# Mutating a minibinder against a Mucilaginibacter peptidyl-prolyl cis-trans isomerase

Target sequence: MYYQVVKPGTGAAATINSTVTVNYRGKLLNGPPFDSANGYSSPLAALVRGWQIGVPHIKAGGNIVLFVPSALGYGGASLGPIPPNSVLIFDIDLTGVK

Starting 85-residue binder: SNVTVDDVATAIFLLQAASFEAFEKIIEKFFKDDKEILREILEVFNGSGKPFKMRYKMLKKVLSRLSAGQLRRLYRILKEELAKQ

Backbone model:
Amino acid sequence: MYYQVVKPGTGAAATINSTVTVNYRGKLLNGPPFDSANGYSSPLAALVRGWQIGVPHIKAGGNIVLFVPSALGYGGASLGPIPPNSVLIFDIDLTGVK
Amino acid sequence: SNVTVDDVATAIFLLQAASFEAFEKIIEKFFKDDKEILREILEVFNGSGKPFKMRYKMLKKVLSRLSAGQLRRLYRILKEELAKQ
Repeated sequence: MYYQVVKPGTGAAATINSTVTVNYRGKLLNGPPFDSANGYSSPLAALVRGWQIGVPHIKAGGNIVLFVPSALGYGGASLGPIPPNSVLIFDIDLTGVK
Repeated sequence: SNVTVDDVATAIFLLQAASFEAFEKIIEKFFKDDKEILREILEVFNGSGKPFKMRYKMLKKVLSRLSAGQLRRLYRILKEELAKQ
């Protein structure tokens, strides 16, 4: 998996046991966004494996871009706007960690 | 041809991601007389805390209560707006 730390952040570090609050946009490789949210909060352990690996590279106040291969995303499943075997790009602003 | 629940759900996710304001305006107008359905659709996107896969399934469950005619009309409206984005 490839990632780019855009801003490292200065707040709490995210771990697999954290609940994270984010603003994010998800898109297909060379496609339009398929999902977006502001103030989205979830246990990190409940999110796709690519996020679990990627988000701990930043602290609250940080921003990271993830390039998630299908094995760390949704795999061979077809999920509406996401075809099977898709590479996903997530731009994630980590606004909070609990 | 038949418009499926998956077709409409896909169009909703694409529009919401492109412009939440356009999505919200269309859904509020289309479901002005169906406040329960309106609330359920908006809740999919209003901080439920659920991952994408679950929110997609939640949205499909709500849309399954629509008639074939409602699905076709909503799909047409969504596709027309998506073409502007």

All structures and binding outcomes here are computed predictions, not measurements.

1. What is the expected outcome of mutating the binder's Leu14 to Ile? Binding is likely impaired. Leu14, in helix 1, rests against the target's Phe34 and Pro81, whereas the candidate cannot be placed reliably. Branching next to the backbone may fit poorly here. The starting design remains the baseline.

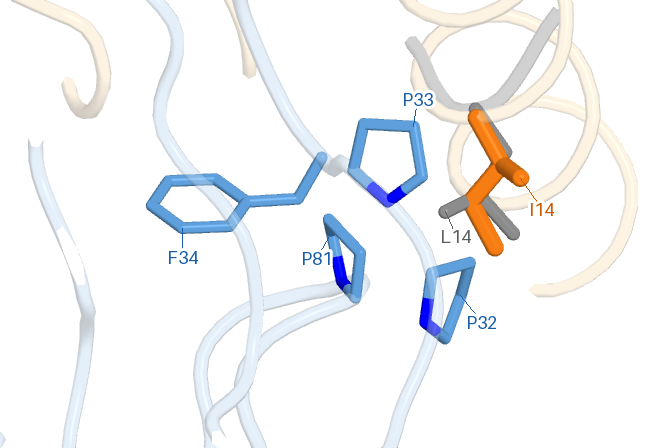
Leu14 to Ile near the target's Phe34 and Pro81, with the old side chain gray, the new one orange and target residues blue. Dashes in these pictures mark polar contacts in a single prediction; the discussion ignores those that don't recur across predictions.

2. In which direction does Phe13 to Leu push predicted binding? Sharply downward. Phe13, in helix 1, only grazes the target's Phe34, Asp35 and Pro81, yet with Leu no dependable pose emerges. Such light contacts do not explain the loss.

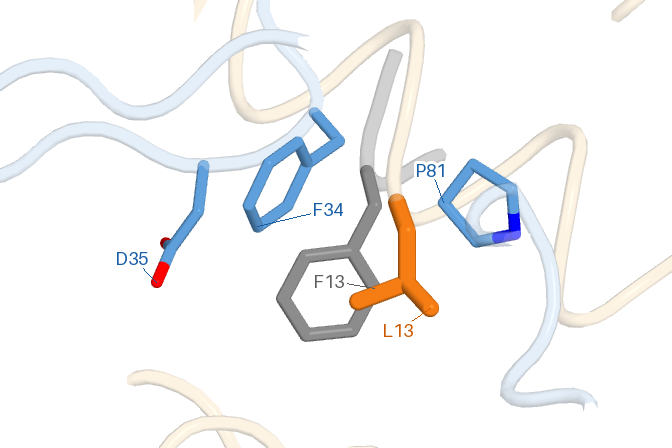
Phe13 to Leu near the target's Phe34, Asp35 and Pro81.

3. Does Arg55 to Gln loosen the modelled hold on the target? Yes, greatly. From helix 4, Arg55 hydrogen-bonds to the target's Tyr24 and forms a salt bridge with its Asp35. The candidate's pose is uncertain, plausibly because the shorter, neutral Gln cannot supply that charge pairing.

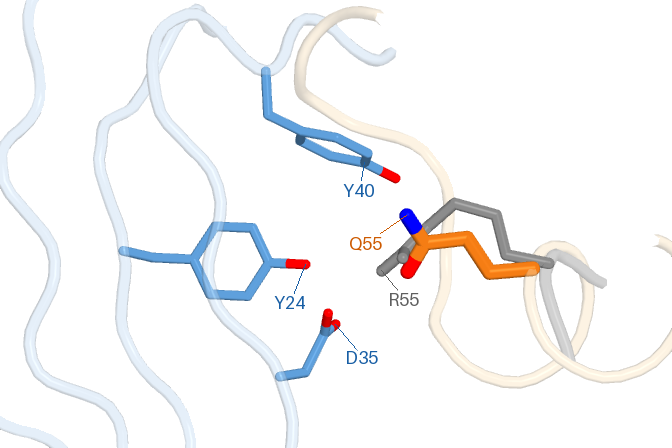
Arg55 to Gln, overlaid on the baseline pose, near the target's Tyr24 and Asp35.

4. Do Thr10 to Ile and Arg55 to Lys improve, impair or maintain binding? They likely impair it severely, leaving no reliable pose. Thr10, in helix 1, lies against the target's Gly80 and Pro81, and Ile removes its hydroxyl. Lys keeps the charge at 55 but lacks arginine's broad hydrogen-bonding group. Either could be responsible.

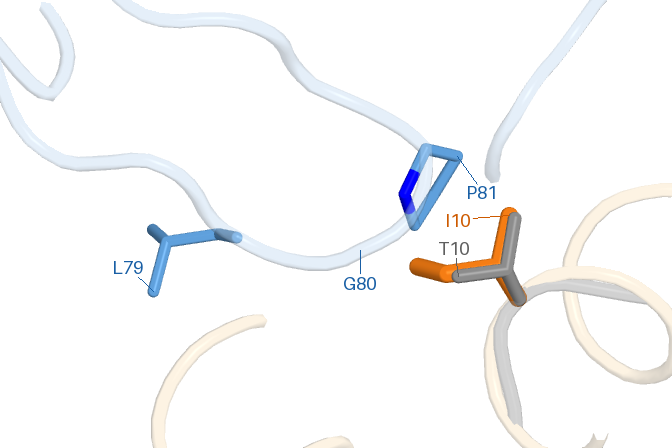
Thr10 to Ile, overlaid on the baseline pose, near the target's Gly80 and Pro81.

5. What outcome is expected from Thr10 to Trp with Lys50 to Ser? Binding is likely much weaker, and the placement is uncertain. Trp may crowd the target's Gly80 and Pro81. Lys50, in a loop, bonds to the target's Tyr40 through its backbone, which Ser could also do, but neither mutation is isolated.

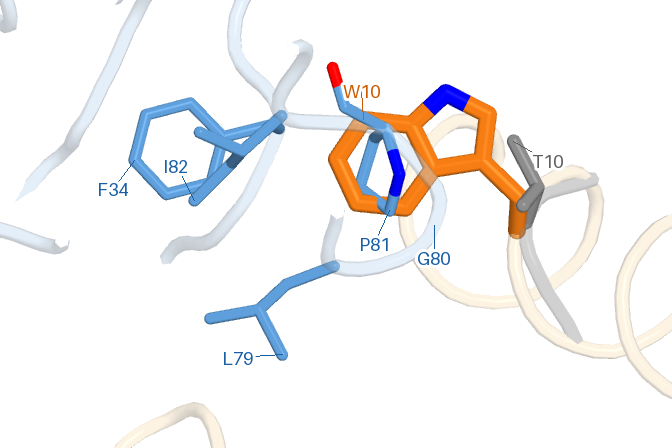
Thr10 to Trp, overlaid on the baseline pose, near the target's Gly80 and Pro81.

6. Which way do Gln16 to Glu, Ala17 to Leu, Phe52 to Arg and Lys53 to Ile move predicted binding? Far downward, with no trustworthy pose. In the baseline, Gln16 bonds to the target's Ser36 backbone, Ala17 nestles against its Pro33 to Asp35, and Lys53 touches its Leu79. Phe52, in helix 4, meets the target's Phe34, Asp35, Tyr74, Leu79, Pro81 and Ile82. Putting a charge in that mostly hydrophobic patch is one likely cost.

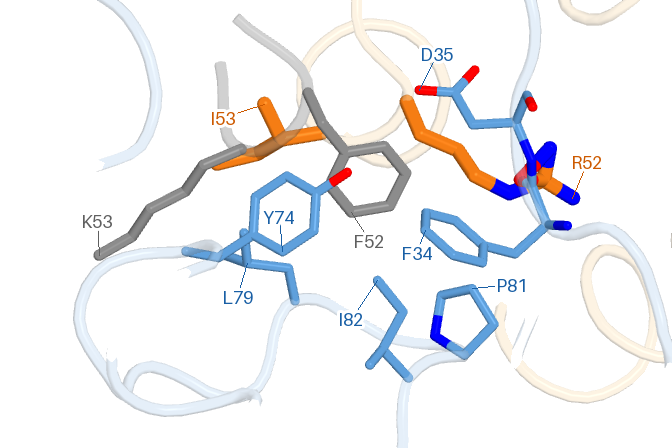
Phe52 to Arg and Lys53 to Ile near the target's Phe34, Tyr74, Leu79 and Ile82.

7. Do Thr10 to Ala, Phe13 to Tyr, Gly49 to Ala and Lys53 to Asn reduce the predicted hold? Yes, heavily, and no clear pose survives. The shorter residues at 10 and 53 may lose packing on the target's Leu79 to Pro81. Gly49, a loop residue skimming the target's Tyr40 to Ser42, may need its flexibility. The causes cannot be separated.

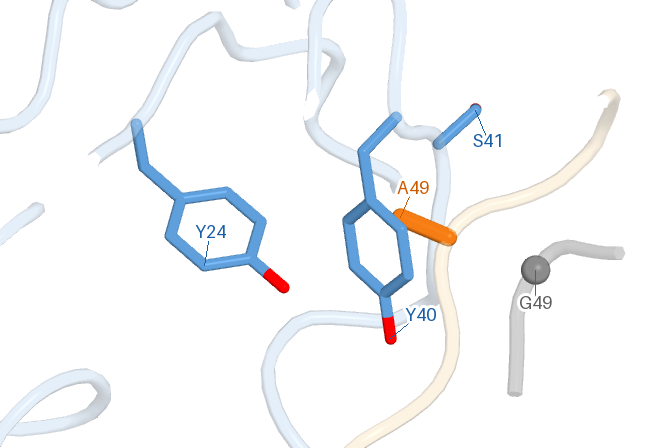
Gly49 to Ala, overlaid on the baseline pose, near the target's Tyr40 and Ser41.

8. Is binding improved, impaired or maintained by Phe13 to Met and Arg55 to Met? It is likely badly impaired, with no settled pose. Met offers neither a ring at 13 nor a charge for the target's Asp35, and both positions have already proved sensitive alone.

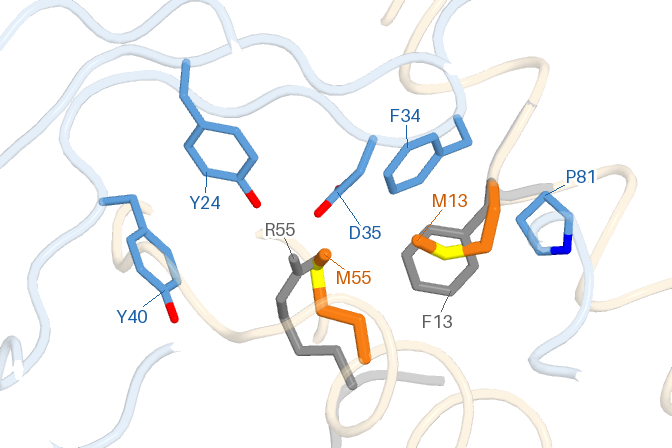
Arg55 to Met and Phe13 to Met, overlaid on the baseline pose, near the target's Tyr24, Asp35 and Pro81.

9. What is expected of Leu14 to Tyr, Ala17 to Lys, Gly49 to Phe and Lys50 to Met? Binding is likely far poorer, and the candidate has no dependable placement. Added bulk facing the target's Phe34 and Tyr40 could hold the surfaces apart, though no single mutation can be blamed.

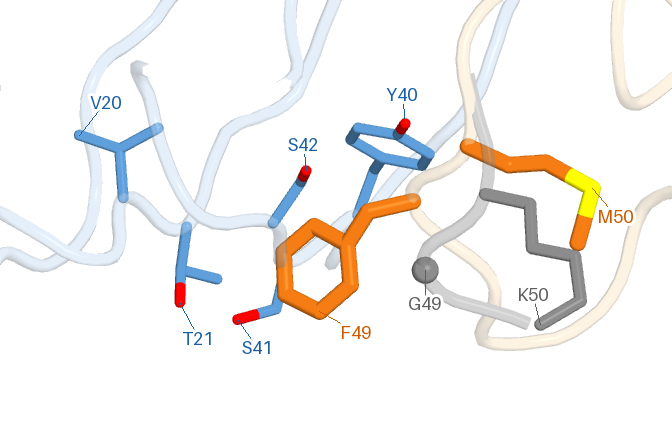
Gly49 to Phe and Lys50 to Met, overlaid on the baseline pose, near the target's Tyr40, Ser41 and Ser42.

10. In which direction does Ala17 to Asn push predicted binding? Downward. Alanine's methyl group, in helix 1, fits against the target's Pro33, Phe34 and Asp35, while Asn leaves the pose in doubt. Together with the candidates carrying Leu and Lys here, this suggests there is little room.

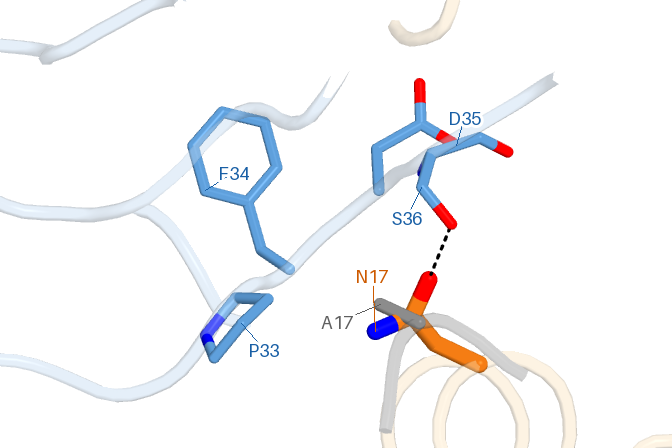
Ala17 to Asn near the target's Pro33, Phe34 and Asp35.

11. Does Leu14 to Gln weaken the modelled hold? No, it becomes much firmer. Gln gives up leucine's packing on the target's Phe34 and Pro81 and only brushes its Pro32, Pro33 and Pro81. Meanwhile, the binder's Phe13 and Tyr56 settle onto that Pro81. A flexible polar residue may let these rings seat better than Leu or Ile does. This candidate becomes the baseline.

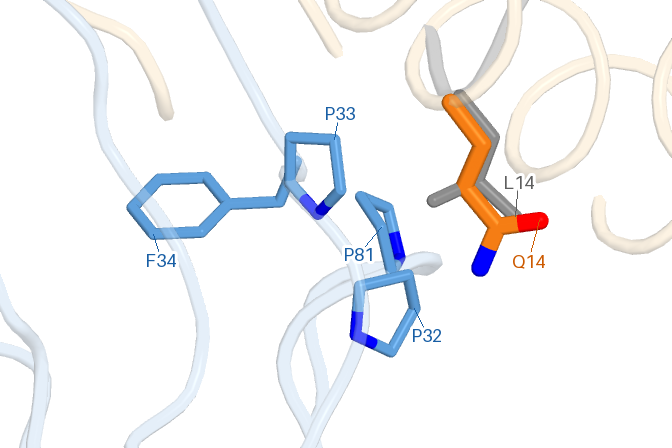
Leu14 to Gln near the target's Pro32, Pro33, Phe34 and Pro81.

12. Does Gly47 to Asn improve, impair or maintain binding? It likely maintains it. This loop glycine hardly reaches the target's Gly39 and Ser41, whereas Asn hydrogen-bonds to the backbone of its Asn38. An exposed bond may gain little over bonding to water. The baseline is unchanged.

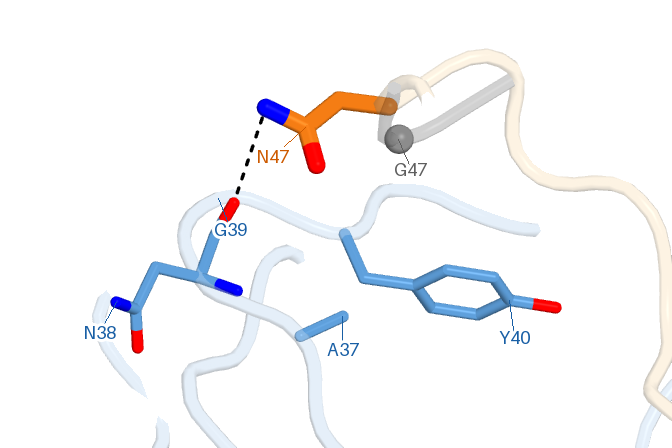
Gly47 to Asn near the target's Asn38 and Gly39.

13. What is the expected result of Ala17 to Leu, Ala18 to Ile, Lys50 to Arg and Tyr56 to Arg? Binding is likely much impaired, with no credible pose. Positions 17 and 18 both grow beside the target's Pro33. Helix 4 also loses Tyr56, which covers the target's Leu79 to Pro81 and bonds to its Gly80 backbone. Crowding and lost packing could both contribute.

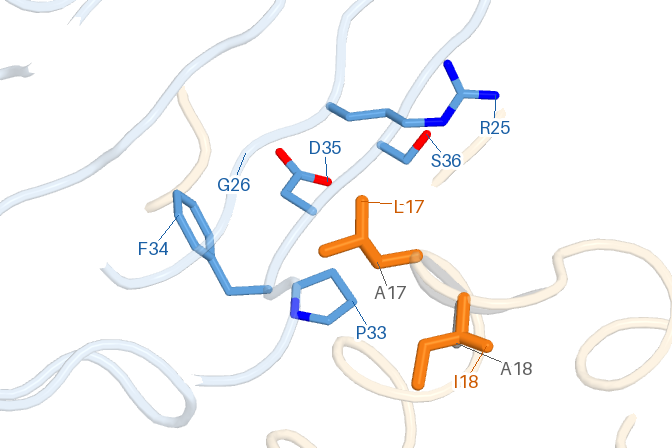
Ala17 to Leu and Ala18 to Ile, overlaid on the baseline pose, near the target's Pro33, Phe34 and Asp35.

14. Where does Ala18 to Tyr move predicted binding? It stays about level. Ala18, in helix 1, scarcely meets the target's Pro33, while Tyr lies against both Pro32 and Pro33. Aromatic rings suit proline, but the binder's Ala17 loses its packing on the target's Phe34, perhaps cancelling the gain. The baseline stands.

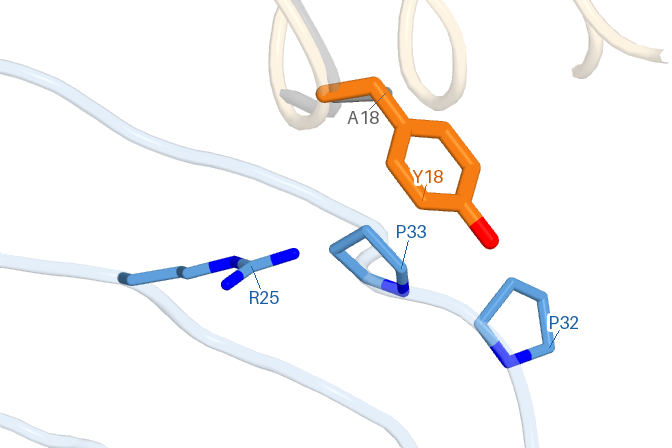
Ala18 to Tyr near the target's Pro32 and Pro33.

15. Do Gln16 to Arg and Ala18 to Tyr reduce the predicted hold? No, it becomes firmer. Arg16, in helix 1, keeps the bond to the target's Ser36 backbone, and Tyr18 again covers the prolines. The binder's Phe20 gains contact with the target's Ser36, and its Ser48 with the target's Ser41. Its Gly49 loses a bond to the target's Tyr40, and its Tyr56 slips off the target's Pro81. Since Tyr18 alone changed little, Arg16 probably helps, by itself or in combination. Both carry forward.

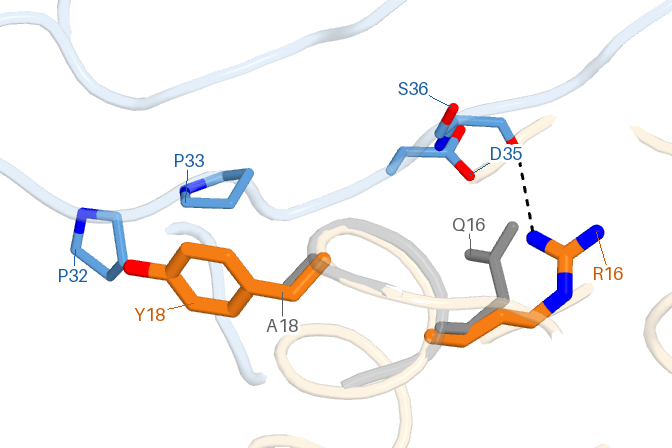
Gln16 to Arg and Ala18 to Tyr near the target's Pro32, Pro33 and Ser36.

16. Do Asp6 to Glu, Lys29 to Asn, Gly47 to Asn and Lys53 to Val improve, impair or maintain binding? They likely improve it. Positions 6 and 29 make no lasting target contact. Asn47 again bonds to the target's Asn38 backbone, and Val53, in helix 4, packs on the target's Tyr74 as well as Leu79. The binder's Gly49 regains its bond, while its Ser48 loses its contacts. Valine suits that hydrophobic surface, but its share is not isolated. All four join the baseline.

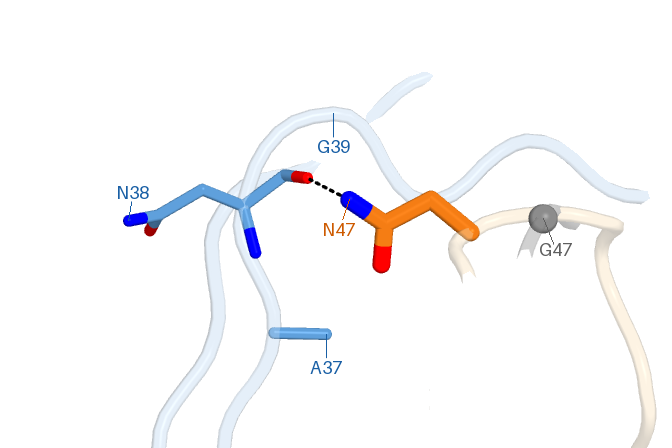
Gly47 to Asn near the target's Ala37, Asn38 and Gly39.

17. What is expected from Tyr18 to Phe, Lys50 to Ala, Pro51 to Ala and Phe52 to Lys? Binding is likely far weaker, and the pose is unresolved. Phe18 retains a ring, but the alanines may loosen the loop facing the target's Tyr40. Lys52 brings a charge to the target's hydrophobic patch, making it a suspect, as Arg was there.

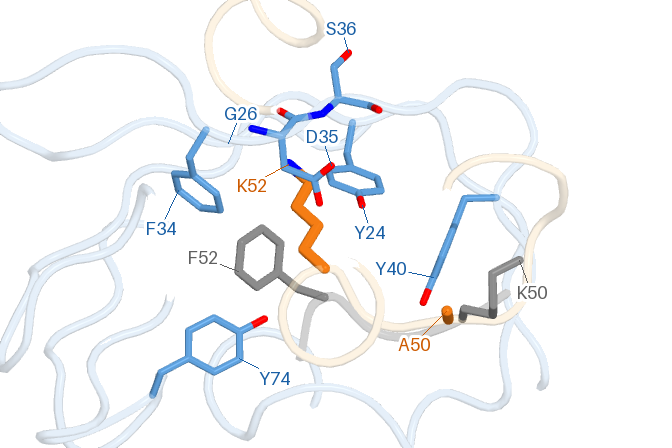
Phe52 to Lys and Lys50 to Ala, overlaid on the baseline pose, near the target's Phe34, Tyr40 and Tyr74.

18. In which direction do Arg16 to Lys and Tyr56 to Glu push predicted binding? Steeply downward. Lys16 keeps the bond to the target's Ser36 and adds a salt bridge with its Asp35. The binder's Ala17 also bonds to that Ser36, but its Phe20 loses contact there. Glu56 still touches the target's Leu79 and bonds to its Gly80 backbone, yet no longer packs on Gly80. New polar bonds may not repay the lost aromatic packing, though either mutation could be at fault.

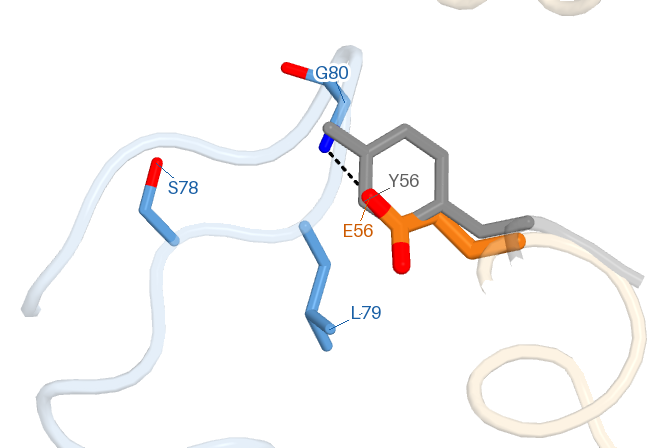
Tyr56 to Glu near the target's Ser78, Leu79 and Gly80.

The best design is candidate 16, predicted to bind far better than the start: SNVTVEDVATAIFQLRAYSFEAFEKIIENFFKDDKEILREILEVFNNSGKPFVMRYKMLKKVLSRLSAGQLRRLYRILKEELAKQ

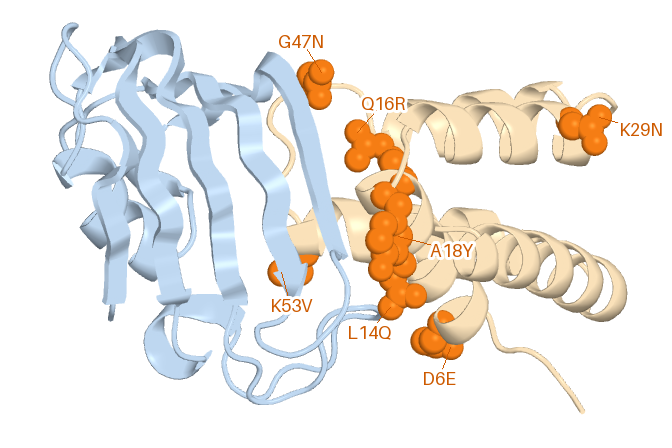
The final complex, with the target pale blue, the binder pale orange and side chains that differ from the start as orange spheres.

The predictions favor a binder that covers the target's Phe34 and its Leu79 to Ile82 loop with aromatic rings, using Phe52, Phe13 and Tyr56. Thr10 and Val53 flank this patch. Arg55 pairs with the target's Asp35 and Tyr24, and every candidate that replaces it fares far worse.

They also favor a small Ala at binder position 17 and a flexible, polar Gln at 14. At the edges, Arg16 bonds to the target's Ser36, Tyr18 rests on its Pro32 and Pro33, and the binder's loop from 47 to 50 bonds to its Asn38 and Tyr40.

The predictions argue against larger residues at 17 and Ile at 14. Less certainly, since these were tried only in combination, they disfavor charges at 52 or 56 and replacing Thr10 or Gly49. An extra hydrogen bond or salt bridge does not by itself ensure better predicted binding.